Tuning an antibody against a plant cysteine proteinase inhibitor

The target is a cysteine proteinase inhibitor from the plant order Lamiales, possibly just one domain of it. The site spans a helix, the face of a sheet and nearby loops, and the binder is an antibody Fv.

Target sequence: MAATTPSGGINPIEGFENSLEIECLARFAVDEYNKKQNALVLEFKKVLDAKQQLVAGFMYYLTLEVFDRVEKKKKECETKVWVKPDNSKELQEFKFFGDA

Starting design: VH: QVQLQQSGAELVKPGASVKISCKASGYDFTQHLLNWVKQRPGKGLEWIGQIAPGIGYTNYNGKFKGKATLTADKSSSTAYMQFSSLTSEDSAVYFCARATQLLSRGFDYWGQGTTLTVSS VL: DIQMTQTTSSLSASLGDRVSISCRASQDIDGLLNWYQQKPDGTVKLLIHYATTLQSGVPSRFSGSGFGTDYSLTITNLEQEDIATYFCQQAKGATVTFGAGTKLEIK

All structures and binding outcomes here are model predictions, not measurements. Numbering runs sequentially along each chain. Binder residues are labelled heavy or light, and unlabelled residues belong to the target. Each round modifies the template, the best design so far.

What does heavy Pro53Ile + heavy Gly54Phe + light Thr53Gly do? In CDR-H2, the proline grazes Ser7 and Leu54, and the glycine's backbone hydrogen-bonds to Ser7. The light-chain threonine brushes Leu20.

Result: The variant underperforms badly in silico, with no reliable binding pose. Replacing proline and glycine together may distort the loop.

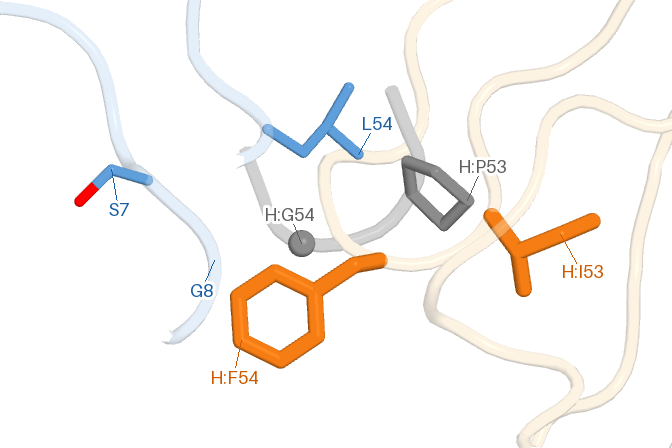
Heavy Gly54Phe and Pro53Ile near Ser7 and Leu54, with old side chains gray, new ones orange and target residues blue. Only one of the repeated predictions is pictured each time, with dashes for its possible hydrogen bonds; a bond that most other predictions lack is treated as absent in the text.

What about heavy Gly54Gln + heavy Leu102Asn + light Gly93Thr? The heavy-chain glycine bonds to Ser7, and the CDR-H3 leucine rests against Glu21 and Ile22 on the helix. The light-chain glycine has no stable contact.

Result: It underperforms by a wide margin in silico and finds no dependable pose. Lost hydrophobic packing on the helix is one possible cause.

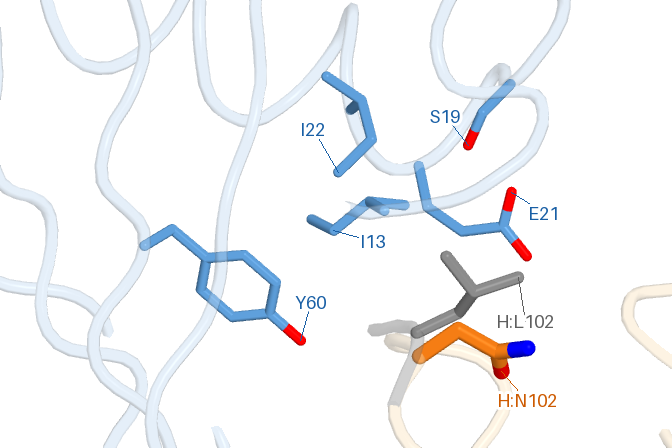
Heavy Leu102Asn beside Glu21 and Ile22.

How does heavy Thr30Asp + heavy Ile55Ser + heavy Arg105Met fare? The threonine's backbone bonds to Ser7, and the isoleucine meets Thr5, Ser7 and Val55. The arginine lies against Phe58 and hydrogen-bonds to Asn87.

Result: In silico it severely underperforms, and its placement is uncertain. Serine offers less nonpolar surface and methionine lacks arginine's hydrogen-bond donors, so either could contribute.

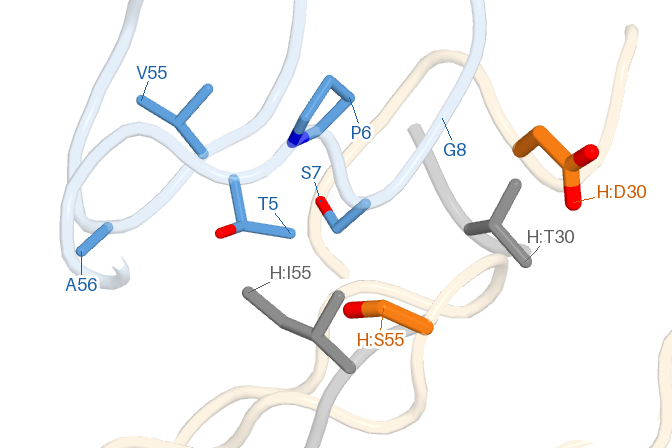
Heavy Ile55Ser and Thr30Asp near Thr5, Ser7 and Val55.

What happens with heavy Gln101Ile + heavy Leu102Asn? The glutamine touches Gln52 and bonds to Tyr60 through its backbone, while the leucine covers Glu21 and Ile22.

Result: The pair greatly underperforms in silico, yielding no trustworthy pose. Reversing the polar and nonpolar order here may mismatch both surfaces.

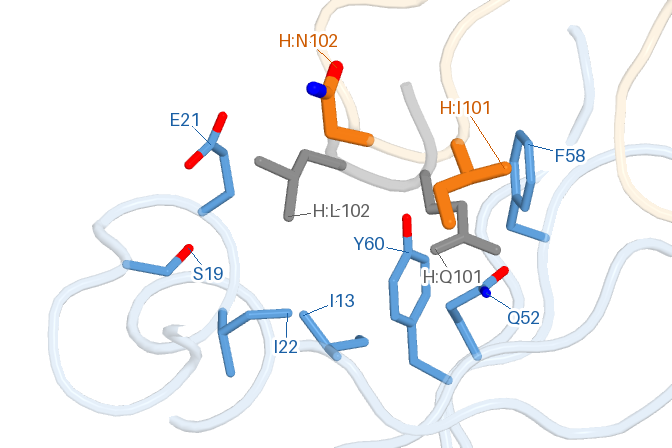
Heavy Gln101Ile and Leu102Asn near Gln52, Tyr60 and Ile22.

What comes of heavy His32Asn + heavy Gln101Glu + light Tyr50Met? The histidine skims Leu54, the glutamine contacts Gln52 and Tyr60, and the CDR-L2 tyrosine leans on Leu20 and Glu21.

Result: The design heavily underperforms in silico. The glutamate adds a hydrogen bond to Gln52, but the methionine misses Leu20, and bonds from heavy Leu103 to Glu21 and heavy Arg105 to Asn87 disappear. Extra negative charge may also suit this acidic neighbourhood poorly.

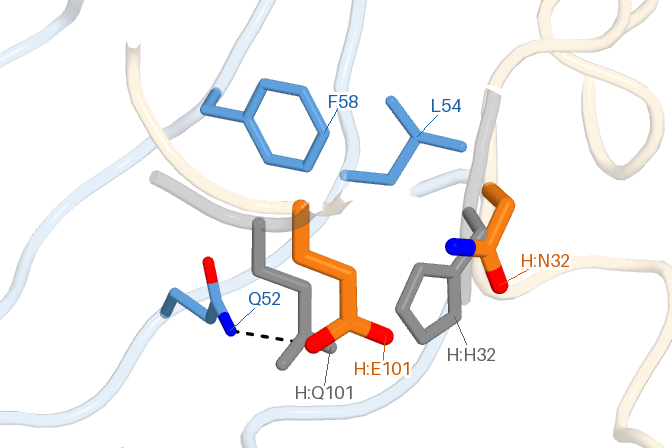
Heavy Gln101Glu and His32Asn beside Gln52, Leu54 and Phe58.

How about heavy Gln31Tyr + heavy Leu33Phe + heavy Gln101Lys? In CDR-H1, the glutamine hydrogen-bonds to Asn11 and the leucine sits on Leu54 and Phe58. Heavy Gln101 touches Gln52 and Tyr60.

Result: This outperforms in silico and becomes the template. The tyrosine covers Gly8, Gly9 and Asn11, and the phenylalanine adds Gly57. The lysine keeps the old contacts while bonding to Asn11 and the backbone of Pro12. Broader packing and longer polar reach probably help, though the credit cannot be divided.

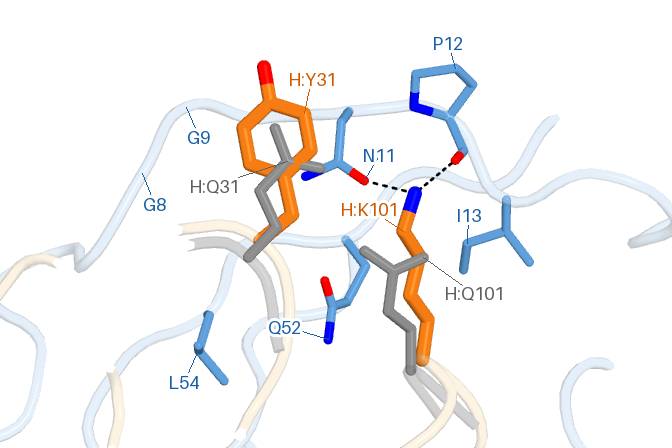
Heavy Gln101Lys and Gln31Tyr near Gly8, Asn11 and Pro12.

Where does heavy Tyr57Val + heavy Leu102Arg + light Thr53Ile lead? The tyrosine touches Ala56 and Pro85, the leucine lies on Glu21 and Ile22, and the threonine brushes Leu20.

Result: The combination underperforms in silico. The arginine forms a salt bridge with Glu21 but leaves Ile22, the valine reaches only Ala56, and the isoleucine makes no lasting contact. Heavy Lys101 also loses its bonds to Pro12 and Tyr60. The salt bridge apparently cannot offset these losses.

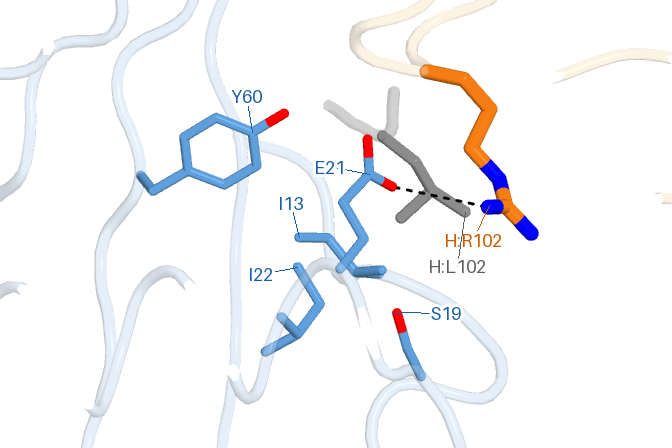
Heavy Leu102Arg beside Glu21 and Ile22.

What does heavy His32Val + heavy Asn59Ile + heavy Arg105Asn bring? The histidine and asparagine only graze Leu54 and Pro85, respectively, while the arginine engages Phe58 and Asn87.

Result: With no reliable pose, it underperforms sharply in silico. Asparagine may be too short to stand in for arginine.

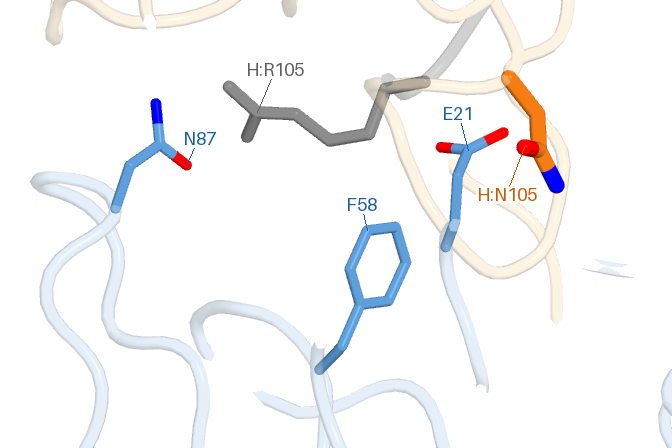
Heavy Arg105Asn, overlaid on the template's pose, near Phe58 and Asn87.

How does heavy Leu102Ala + light Tyr50Gly + light Ala91Pro compare? The leucine and tyrosine together cover Leu20, Glu21 and Ile22, and the alanine's backbone bonds to Asn87.

Result: It strongly underperforms in silico. The proline keeps the Asn87 bond, but the new alanine hardly reaches Glu21 and the glycine has no stable contact. Uncovering the helix is the likely cost.

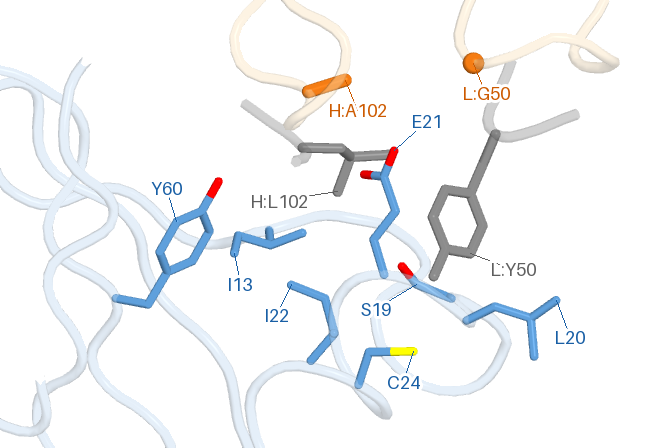
Heavy Leu102Ala and light Tyr50Gly near Leu20, Glu21 and Ile22.

What follows from heavy Thr100Ile + heavy Leu103Glu + heavy Arg105Tyr? The threonine skims Phe58, and the arginine contacts Phe58 and Asn87. The leucine nestles among Glu21, Cys24, Leu25 and Val83, with a backbone bond to Glu21.

Result: In silico the variant underperforms drastically, with no dependable pose. A carboxylate probably fits poorly in a largely nonpolar pocket beside Glu21.

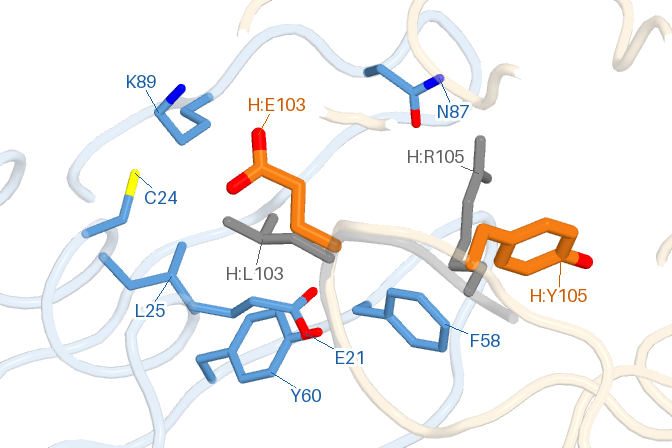
Heavy Leu103Glu and Arg105Tyr, overlaid on the template's pose, near Glu21, Leu25 and Phe58.

What about heavy Ala52Leu + heavy Ile55Leu + heavy Tyr57Phe? The alanine meets Leu54, the isoleucine touches Met1, Thr5 and Ser7, and the tyrosine rests on Ala56 and Pro85.

Result: It underperforms badly in silico, and its position is unresolved. Leucine may overfill the alanine's space, but the contacts cannot settle this.

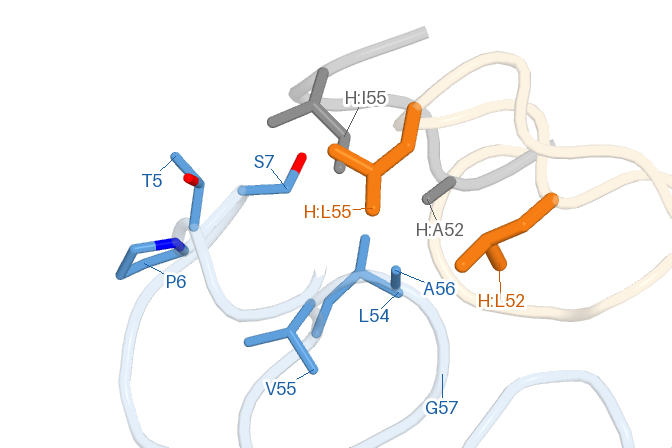
Heavy Ile55Leu and Ala52Leu near Ser7, Leu54 and Val55.

How does heavy Tyr31Gly + heavy Leu103Tyr + light Tyr50Phe perform? The heavy-chain tyrosine covers Gly8, Gly9 and Asn11, the leucine occupies the pocket by Leu25, and the light-chain tyrosine leans on Leu20 and Glu21.

Result: It outperforms in silico and takes over as the template. The new tyrosine extends to Phe58, Tyr60 and Lys89, with a backbone bond to Tyr60, and the phenylalanine adds Cys24. The glycine makes only faint contact, so wider packing across helix and sheet probably compensates.

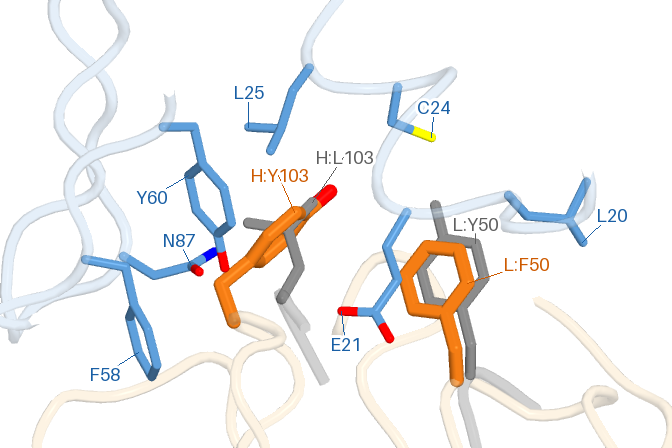
Heavy Leu103Tyr and light Tyr50Phe near Leu20, Cys24, Leu25 and Tyr60.

What happens with heavy Gly31Tyr + heavy Tyr103Pro? The glycine brushes Gly8, Gln52 and Leu54, while the tyrosine spans from Glu21 and Leu25 to Phe58, Tyr60, Val83 and Lys89.

Result: The pair outperforms in silico, giving a new template. The restored tyrosine covers Gly8 and Asn11 and makes a backbone bond to Gln52. The proline touches just Glu21, Leu25 and Tyr60, but heavy Lys101 regains its Asn11 bond, which was lost in the previous round, and forms a salt bridge with Glu14. Proline may stiffen the loop in a shape that positions the lysine.

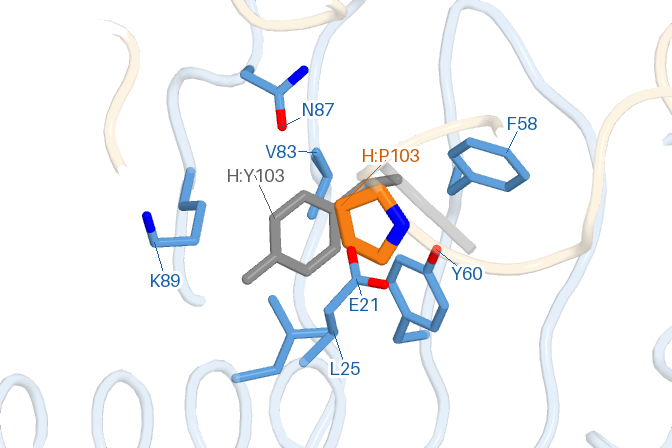
Heavy Tyr103Pro among Glu21, Leu25 and Tyr60.

What does heavy His32Ser + heavy Leu102Asn + light His49Tyr do? The histidines graze Leu54 and Glu21, respectively, and the leucine sits on Glu21 and Ile22.

Result: In silico it greatly underperforms. The new tyrosine presses on Glu21, but the asparagine leaves the helix for Phe58 and Tyr60, and heavy Lys101 loses its bonds to Asn11 and Pro12. The leucine may help anchor the whole loop.

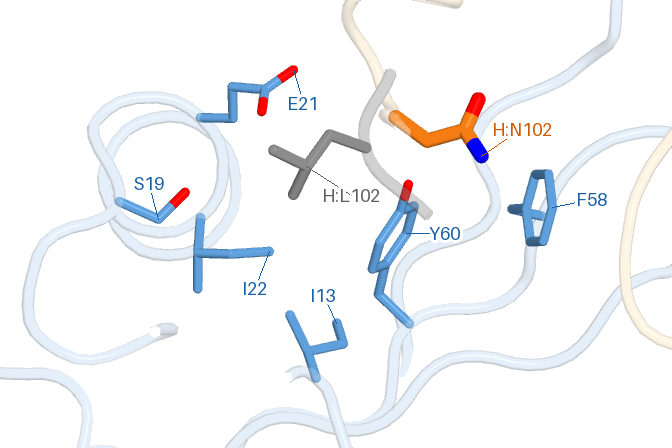
Heavy Leu102Asn near Glu21, Ile22, Phe58 and Tyr60.

How about heavy Lys101Ser + heavy Ser104Arg? The lysine bonds to Asn11, Pro12, Glu14 and Tyr60, while the serine holds Glu21 through both backbone and side chain.

Result: This underperforms by a large margin in silico. The new serine only skims Gln52 and Phe58, and the arginine turns to Asn87. Losing both polar anchors is the likely reason.

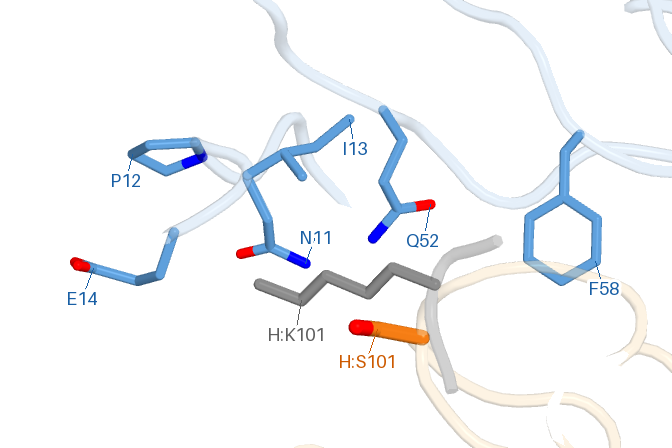
Heavy Lys101Ser near Asn11, Pro12, Glu14 and Gln52.

What comes of heavy Tyr31Asn + heavy Gly54His + heavy Lys101Thr? The tyrosine contacts Gly8, Asn11 and Gln52, the glycine brushes Ser7, and the lysine bridges from Asn11 and Glu14 to Tyr60.

Result: The design steeply underperforms in silico. The asparagine bonds to Asn11 and the histidine to Ser7. The threonine keeps the Tyr60 bond but misses the loop from Asn11 to Glu14, a loss the new bonds seemingly cannot repay.

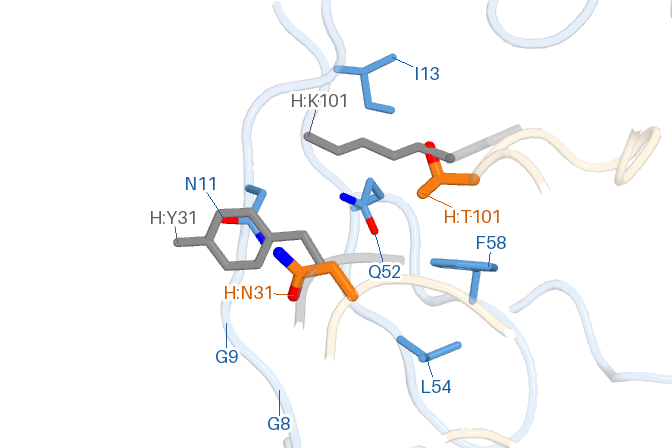
Heavy Lys101Thr and Tyr31Asn near Asn11, Ile13 and Gln52.

The best design comes from round 13 and carries heavy Gln31Tyr + heavy Leu33Phe + heavy Leu103Pro + heavy Gln101Lys + light Tyr50Phe. It far outperforms the start in silico, with a confidently predicted interface.

Final design: VH: QVQLQQSGAELVKPGASVKISCKASGYDFTYHFLNWVKQRPGKGLEWIGQIAPGIGYTNYNGKFKGKATLTADKSSSTAYMQFSSLTSEDSAVYFCARATKLPSRGFDYWGQGTTLTVSS VL: DIQMTQTTSSLSASLGDRVSISCRASQDIDGLLNWYQQKPDGTVKLLIHFATTLQSGVPSRFSGSGFGTDYSLTITNLEQEDIATYFCQQAKGATVTFGAGTKLEIK

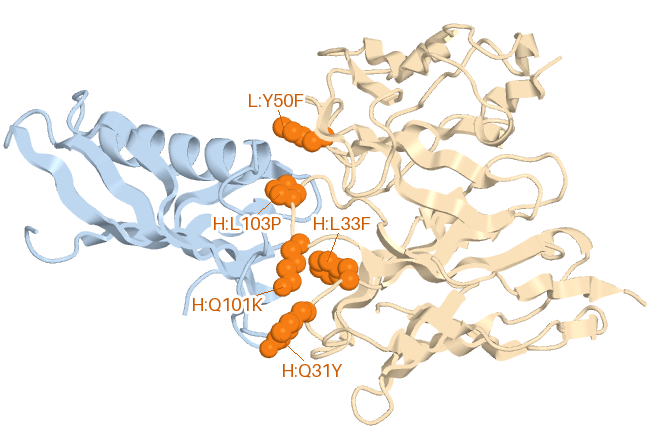
The final complex, with the target pale blue, the binder pale orange and side chains that differ from the start as orange spheres.

No substitution was tested alone, so these lessons are inferences. The predictions favor a CDR-H3 with a long, positive side chain at heavy 101 to reach Asn11, Pro12 and Glu14, followed by leucine at heavy 102 against Ile22. Heavy 103 suits proline or another uncharged packing residue beside Leu25. Serine at heavy 104 holds Glu21, and arginine at heavy 105 lies on Phe58.

Around this core, the predictions favor aromatic rings at heavy 33 over Leu54 and Phe58 and at light 50 on the helix. Tyrosine also fits at heavy 31, although one improved design does without it. They disfavor acidic residues at heavy 101 or 103, a short side chain at heavy 101, small or polar replacements at heavy 102, and sweeping changes to CDR-H2.